# Redesigning a nanobody against a Lactococcus PTS EIIB component

The surface this nanobody covers is a patch of helices and short loops, where exposed hydrophobic side chains lie among serines, threonines and a few charged groups. It belongs to the EIIB component of a Lactococcus PTS system transporter, and the sequence may represent a single domain.

Target sequence: MLQIGLFCTTSLSGTILIGLLKEKIKDFEKEIKVMSFPLSEVLMVGKDCDCILLSPQARFNYQKIKKEFSDEKLIMIPAEDFVSDDVSRIAEAIKAKLK

Starting nanobody: QVQLVESGGGLVQAGGSLRLSCAASGLPSSIKGMGWFRQAPGKEREFVAAISINGGTFYADSVKGRFTISRDNSKNTQYLQMNSLKPEDTAVYYCAAEEISLAPDGSLRIYWGQGTQVTVSS

Modelled complex:
Amino acid sequence: MLQIGLFCTTSLSGTILIGLLKEKIKDFEKEIKVMSFPLSEVLMVGKDCDCILLSPQARFNYQKIKKEFSDEKLIMIPAEDFVSDDVSRIAEAIKAKLK
Amino acid sequence: QVQLVESGGGLVQAGGSLRLSCAASGLPSSIKGMGWFRQAPGKEREFVAAISINGGTFYADSVKGRFTISRDNSKNTQYLQMNSLKPEDTAVYYCAAEEISLAPDGSLRIYWGQGTQVTVSS
Repeated sequence: MLQIGLFCTTSLSGTILIGLLKEKIKDFEKEIKVMSFPLSEVLMVGKDCDCILLSPQARFNYQKIKKEFSDEKLIMIPAEDFVSDDVSRIAEAIKAKLK
Repeated sequence: QVQLVESGGGLVQAGGSLRLSCAASGLPSSIKGMGWFRQAPGKEREFVAAISINGGTFYADSVKGRFTISRDNSKNTQYLQMNSLKPEDTAVYYCAAEEISLAPDGSLRIYWGQGTQVTVSS
């Protein structure tokens, strides 16, 4: 089972995004679990993730986060995509990061 | 000025139902969605349900099939119908509305109601 972690502050946008992503990636060939976590936990919890989605708020810490994780795991979500009801670009980025 | 006013909380026996209401006034046009969070004593505030501006509904796994969120646009009011209540649903329930922010850091403004107590006795 692959783990995707969204690291964001508590928000309706993040929760809606998780729900939309779960529906969009249902048909991927692999079993995938999508969960959200506080942004402060990225360095600890991110180690257990196969793909790390960063909310726009993570921009301030992106270089530090990048030092700890491979670029192959990291997706920095643009603010425009984070608040969108269309998760197609995020889902394609996830697909590209997963084998 | 944004105001969110919750009502409908109270004491109910397990298996019972409650309907929460959240009347909103002064909402800016940039609101992405509205929803409910809850906080039990000694625990972090957790998501319950959301309804997007486009009418999509979203639920925490712990409440799916039991809770239904809806919106009456004519009254600028959202509702949370809570059925088959369990003692673990005991919490203060908060109405929330979230503004879309396009700030470079992705900052989001969330407006919170004062909360309404829901207590489910066994």

Residues are numbered sequentially along each chain, not by an antibody scheme. All structures and outcomes here are computed predictions, not laboratory measurements. Each step makes one or more replacements in the baseline, the best design so far, and is judged against it.

## Step 1: isoleucine 100 to leucine and glycine 106 to asparagine

In the binder's CDR3, Ile100 rests against target Val83, and the backbone of Gly106 hydrogen-bonds to target Gln57. The pair of replacements is predicted to be neutral, so the baseline stays. Leu100 reaches target Ala79 as well as Val83, but Asn106 loses the hydrogen bond, and binder Lys32 loses its salt bridge to target Asp85. Gains and losses may cancel.

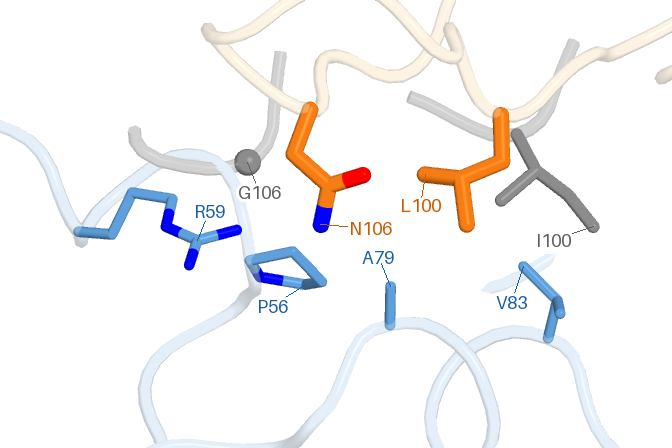
Isoleucine 100 to leucine and glycine 106 to asparagine near target Pro56, Arg59, Ala79 and Val83, with the old binder overlaid on the new pose (old side chains gray, new orange, target residues blue). Dashes in these pictures mark polar contacts in a single prediction; the discussion ignores those that don't recur across predictions.

## Step 2: phenylalanine 58 to tryptophan

Binder Phe58, in CDR2, lies across Ile16, Gly19 and Leu20 of a target helix. Tryptophan is predicted to be neutral and is not kept. It still covers Ile16 and Leu20 but leaves Gly19, so the larger ring seems to add no useful packing.

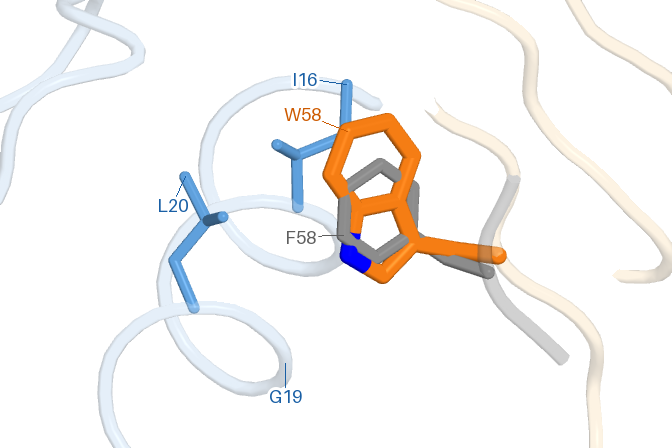
Phenylalanine 58 to tryptophan, with target Ile16, Gly19 and Leu20.

## Step 3: glycine 35 to asparagine and isoleucine 110 to threonine

The binder's Gly35 (CDR1) grazes target Leu12, while its Ile110 (CDR3) contacts target Ser11. Together the replacements are predicted to be deleterious, and both are dropped. No reliable complex is modelled. Crowding at 35 or lost hydrophobic surface at 110 could be responsible.

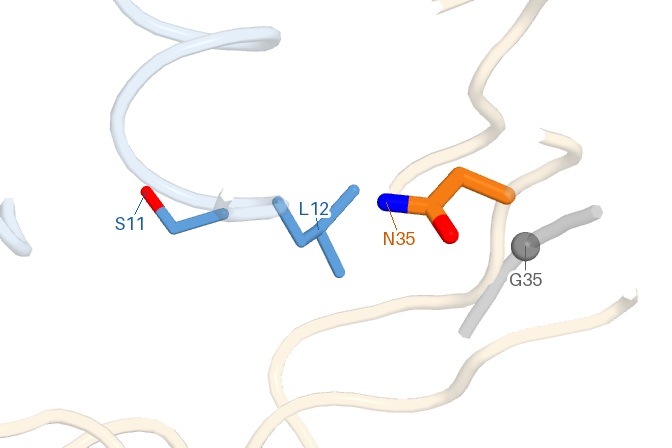
Glycine 35 to asparagine, with target Ser11 and Leu12.

## Step 4: methionine 34 to valine

Met34 in the binder's CDR1 only brushes target Leu12. The prediction for valine is neutral, leaving the baseline unchanged. Its contact is equally faint, probably because this position usually faces the nanobody's core.

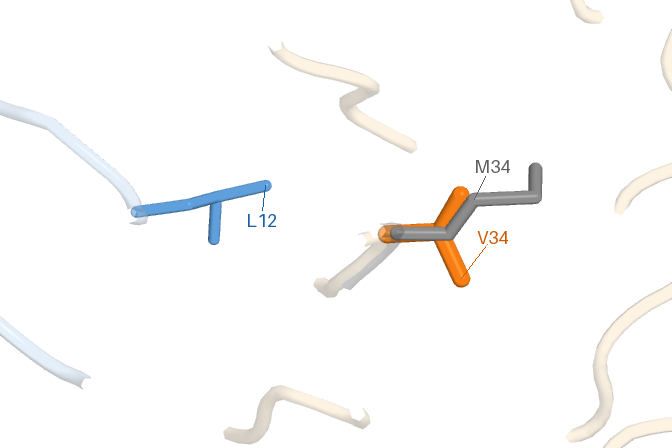
Methionine 34 to valine, with target Leu12.

## Step 5: glycine 106 to proline

Binder Gly106 offers target Gln57 a backbone hydrogen bond. Proline is predicted to be neutral and is set aside. The bond disappears, while the ring settles against target Pro56, Arg59 and Ala79. As with asparagine, the interface appears able to manage without this bond.

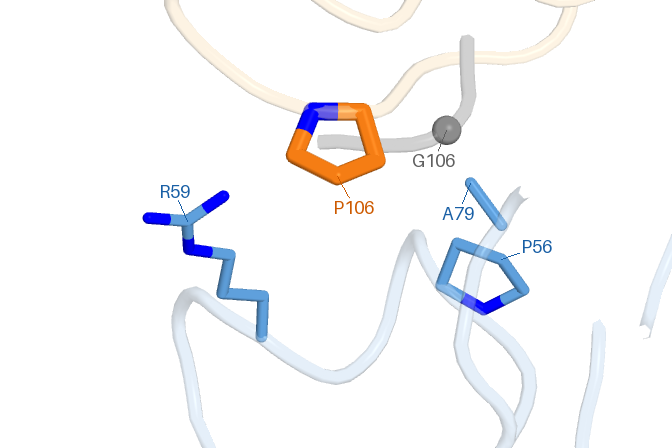
Glycine 106 to proline, with target Pro56, Arg59 and Ala79.

## Step 6: serine 107 to histidine

Ser107, in the binder's CDR3, has no consistent contact with the target. Histidine is predicted to be beneficial and enters the baseline. It makes no consistent contact either, but binder Ile100 now packs against target Phe82, Pro104 against target Arg59, and framework Phe47 against target Leu12. Contacts with target Thr10 and Ser11 thin out. The gain may be indirect, arising from how the loop sits.

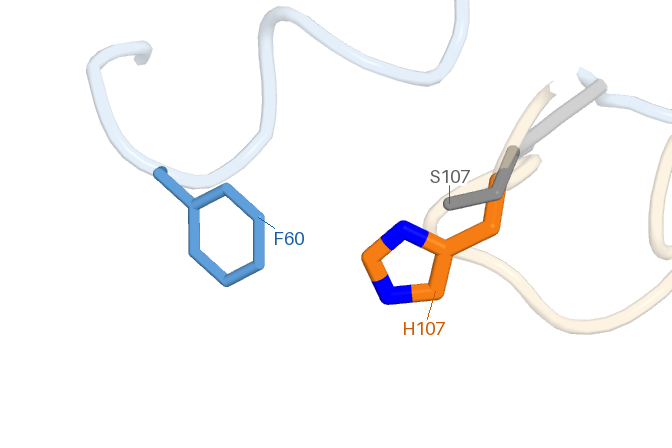
Serine 107 to histidine, with target Phe60.

## Step 7: alanine 103 to methionine

The binder's Ala103, also in CDR3, sits at the fringe of target Ala79. Lengthening it is predicted to be neutral, and alanine remains. Methionine makes the same marginal contact, suggesting that its extra atoms find nothing to cover.

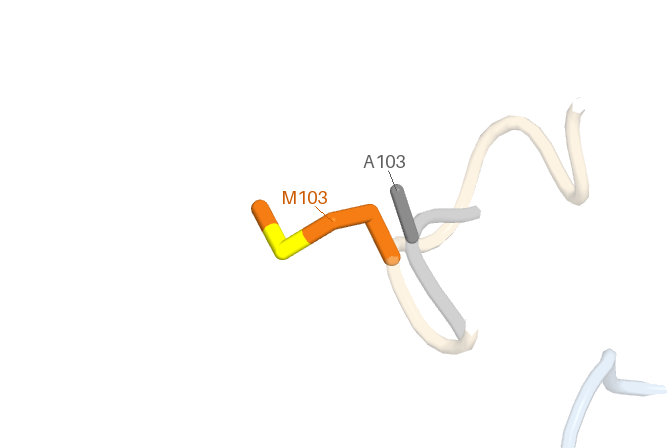
Alanine 103 to methionine, with no target residue near enough to draw.

## Step 8: phenylalanine 58 to isoleucine

In the current baseline, binder Phe58 covers target Ile16 and Leu20. This replacement is predicted to be deleterious and is discarded. The model finds no dependable placement for the binder. Hydrophobicity alone is evidently insufficient, and a side chain branched next to the backbone may fit poorly here.

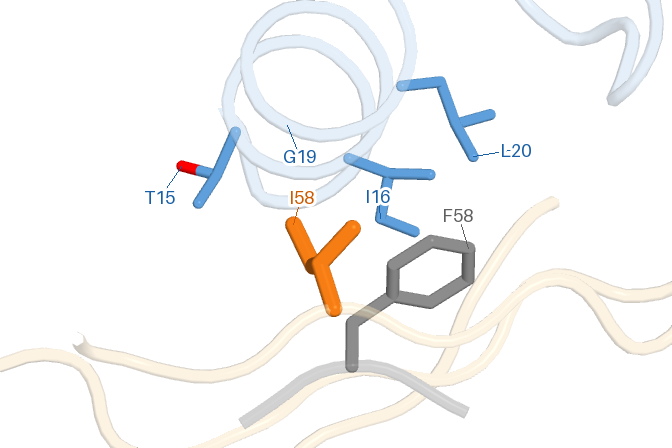
Phenylalanine 58 to isoleucine, with target Thr15, Ile16, Gly19 and Leu20.

## Step 9: glutamate 98 to alanine

Glu98 in the binder's CDR3 packs against target Ser11 and Leu12, and hydrogen-bonds to the backbone of Leu12 and Ser13 and to the Ser13 side chain. Alanine is predicted to be strongly deleterious, so glutamate stays. No convincing complex forms in the model. These target residues begin a helix, where free backbone NH groups suit a carboxylate, so the replacement probably removes an anchor.

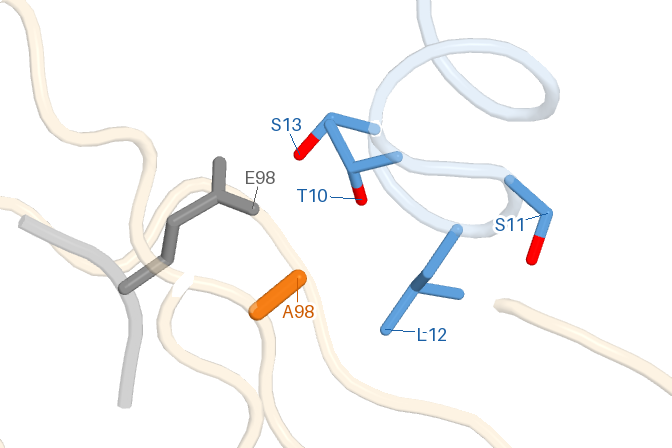
Glutamate 98 to alanine, with target Thr10, Ser11, Leu12 and Ser13.

## Step 10: alanine 96 to tryptophan

At the base of CDR3, binder Ala96 lightly touches target Leu12. The predicted effect of tryptophan is deleterious, and it is rejected. The binder's placement becomes uncertain, perhaps because so large a ring disturbs the base of the loop.

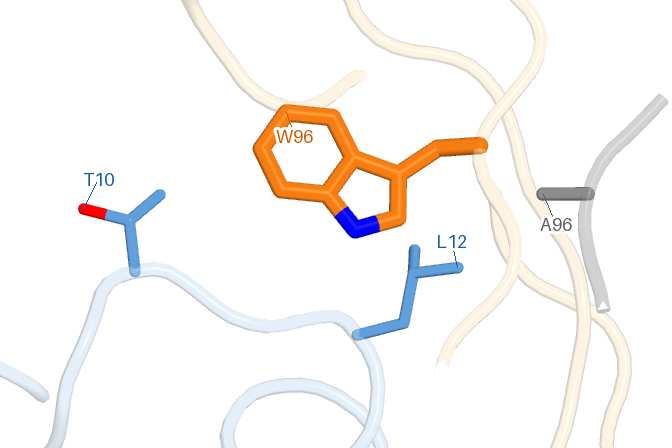
Alanine 96 to tryptophan, with target Thr10 and Leu12.

## Step 11: glycine 56 to serine and phenylalanine 58 to glutamate

In the binder's CDR2, Gly56 just reaches target Asp85, and Phe58 covers target Ile16 and Leu20. The combination is predicted to be beneficial and becomes the baseline. Ser56 hydrogen-bonds to Asp85, Glu58 lies along target Thr15 and Ile16, and binder Ala50 gains contact with target Leu12. A hydroxyl suits the aspartate, and glutamate's unbranched stem can pack on the helix, but neither replacement is tested alone, so credit cannot be divided.

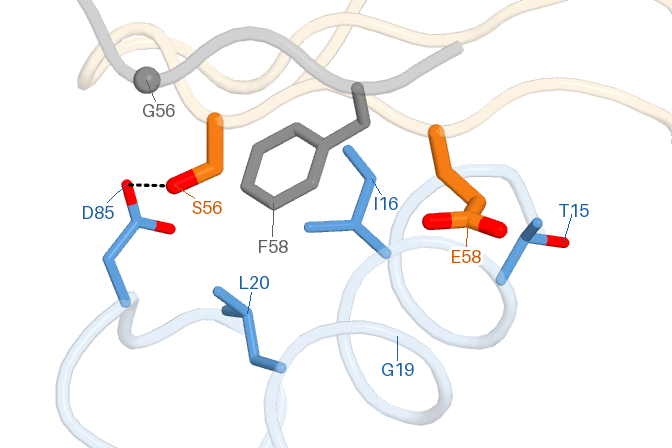
Glycine 56 to serine and phenylalanine 58 to glutamate, with target Thr15, Ile16, Gly19, Leu20 and Asp85.

## Step 12: serine 52 to methionine

Binder Ser52, in CDR2, also hydrogen-bonds to target Asp85. Methionine is predicted to be strongly deleterious and is not retained. The complex can no longer be modelled with confidence. The likely cause is the exchange of a small hydrogen-bond donor for nonpolar bulk beside a charge.

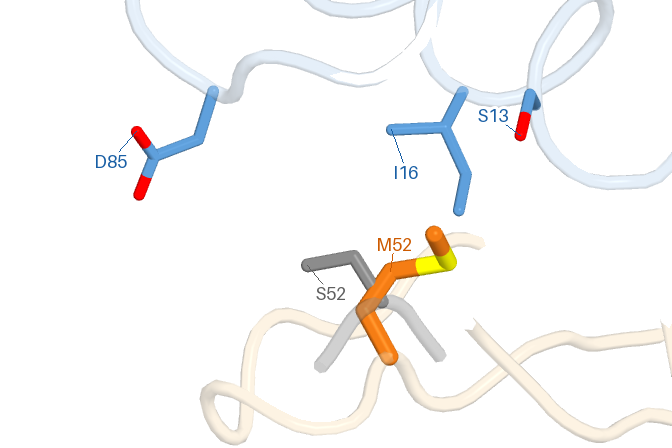
Serine 52 to methionine, with target Ser13, Ile16 and Asp85.

## Step 13: glycine 35 to histidine

Binder Gly35 still makes only glancing contact with target Leu12. For histidine, the prediction is strongly deleterious, and glycine is kept. As in the design with asparagine here, no reliable arrangement emerges. Both results fit the idea that a side chain at 35 takes space Leu12 needs.

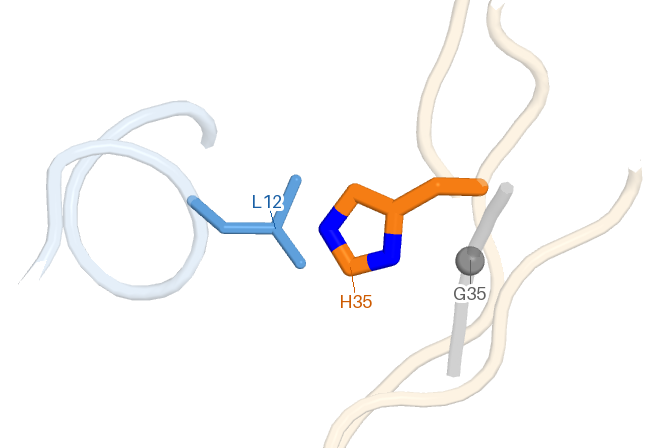
Glycine 35 to histidine, with target Leu12.

## Step 14: leucine 102 to proline

Leu102 in the binder's CDR3 packs against target Ala79 and Glu80. Proline is predicted to be deleterious, so the baseline holds. Pro102 makes no lasting contact, and binder Asp105 comes away from target Phe60. The short ring probably lacks leucine's reach and may also reshape the loop.

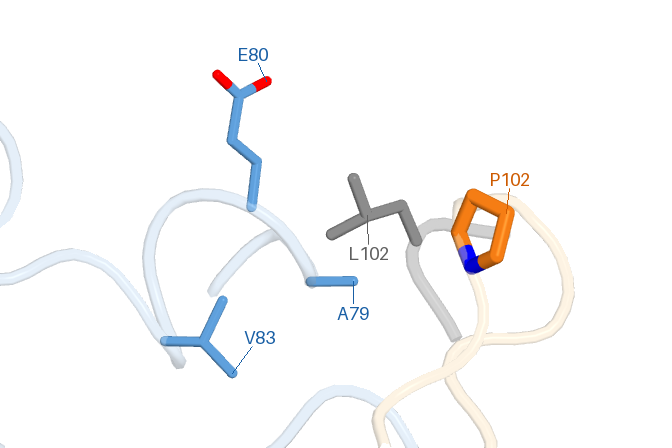
Leucine 102 to proline, with target Ala79, Glu80 and Val83.

## Step 15: isoleucine 110 to leucine

Binder Ile110 now only skims target Thr10. Its isomer is predicted to be beneficial and is carried forward. Leu110 packs against both Thr10 and Leu12 of the target. Moving the branch farther from the backbone seems to put the same nonpolar bulk where the target can use it.

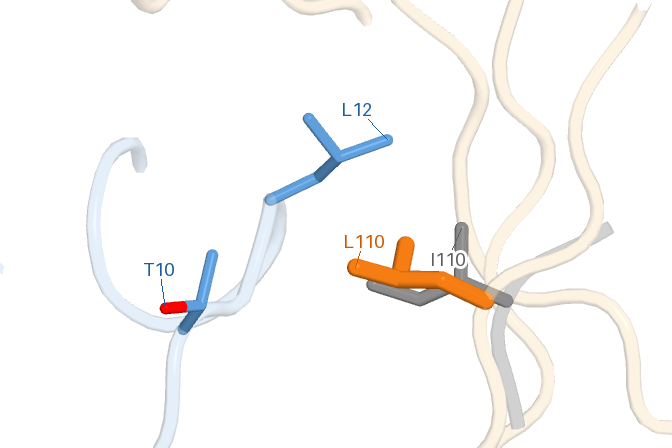
Isoleucine 110 to leucine, with target Thr10 and Leu12.

## Step 16: glutamate 58 to arginine and aspartate 105 to glutamate

Binder Glu58 lies on target Thr15 and Ile16, while binder Asp105 packs against target Phe60 and forms a backbone-to-backbone hydrogen bond with Gln57. This pair is predicted to be strongly deleterious, and neither replacement is kept. Arg58 retains the helix contacts but brings positive charge near target Lys22. Glu105 loses both of the aspartate's interactions, and binder Pro104 leaves target Arg59. Repulsion, a displaced CDR3 or both could explain the loss.

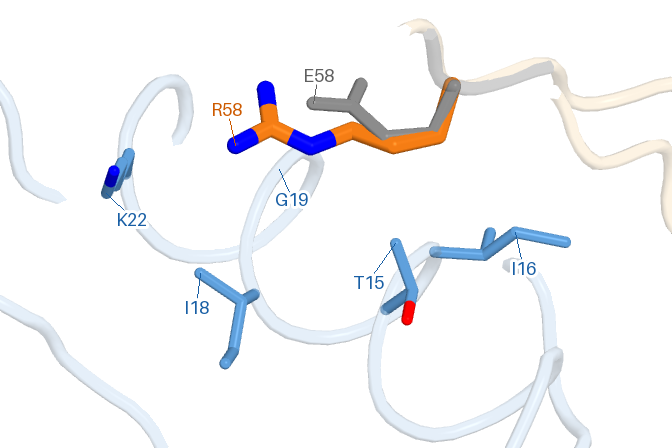
Glutamate 58 to arginine, with target Thr15, Ile16, Ile18, Gly19 and Lys22.

## Step 17: glycine 33 to alanine

Gly33, in the binder's CDR1, is at the edge of contact with target Leu12. Adding a methyl group is predicted to be beneficial, and Ala33 joins the baseline. It packs against Leu12, and binder Glu98 gains a hydrogen bond to target Ser11. The methyl plausibly fills a small gap and steadies the neighboring polar contacts.

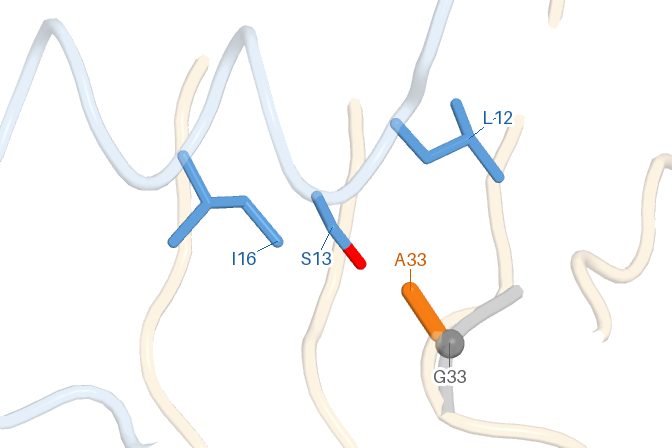
Glycine 33 to alanine, with target Leu12, Ser13 and Ile16.

## Step 18: isoleucine 51 to valine

Binder Ile51, in CDR2, has slight contact with target Ile16. Shortening it is predicted to be neutral, so isoleucine stays. Valine touches Ile16 just as lightly, which suggests that the missing carbon does little at the interface.

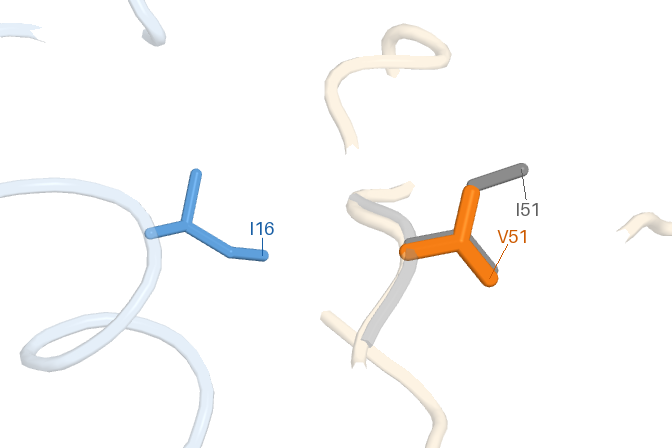
Isoleucine 51 to valine, with target Ile16.

## Step 19: alanine 96 to proline

Binder Ala96 remains on the margin of target Leu12. With proline the predicted outcome is deleterious, and the baseline is unchanged. The faint contact persists, but binder Glu98 loses its hydrogen bond to target Ser11. Proline, like tryptophan, may disturb the stretch of chain that positions Glu98.

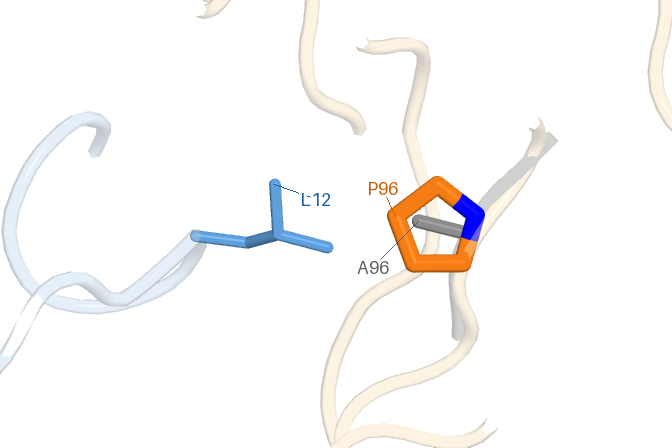
Alanine 96 to proline, with target Leu12.

## The resulting design

The best design is the one from step 17, carrying Ala33, Ser56, Glu58, His107 and Leu110. Its interface is modelled with confidence and is predicted to be far better than the starting one.

Final nanobody: QVQLVESGGGLVQAGGSLRLSCAASGLPSSIKAMGWFRQAPGKEREFVAAISINGSTEYADSVKGRFTISRDNSKNTQYLQMNSLKPEDTAVYYCAAEEISLAPDGHLRLYWGQGTQVTVSS

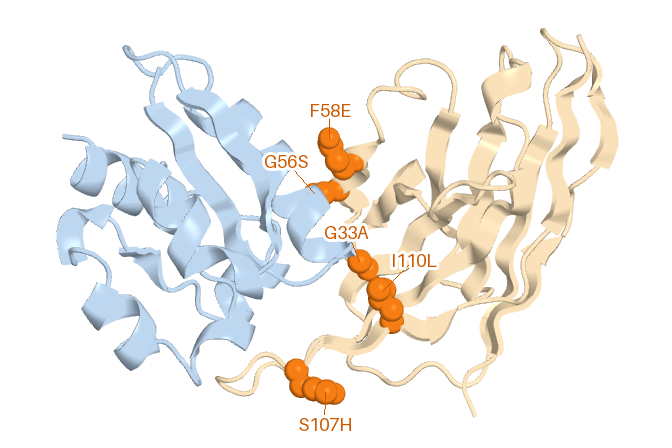
The whole final complex, with the target pale blue, the binder pale orange and side chains that differ from the start as orange spheres.

## What this target wants from a binder

The predictions favor a close nonpolar fit around target Leu12, supplied by binder Ala33, Phe37, Phe47, Ala50 and Leu110. Modest adjustments help here, whereas glycine at 35 and alanine at 96 fare better than the alternatives tried.

They also favor polar partners at two sites. Binder Glu98 offers a carboxylate to target Ser11, Leu12 and Ser13, while small hydroxyl side chains at binder positions 52 and 56 meet target Asp85. Removing the carboxylate at 98 or putting methionine at 52 carries a large predicted cost.

Along CDR3, the models favor keeping nonpolar Ile100 against target Phe82 and Val83, and Leu102 against target Glu80, with histidine at 107 apparently helping indirectly. Binder position 58, over target Ile16, accepts an aromatic ring or, alongside Ser56, glutamate. Isoleucine there is disfavored, and positive charge near target Lys22 is suspect, though it is never tested alone. Binder positions 34, 51, 103 and 106 tolerate the replacements tried, with no predicted gain.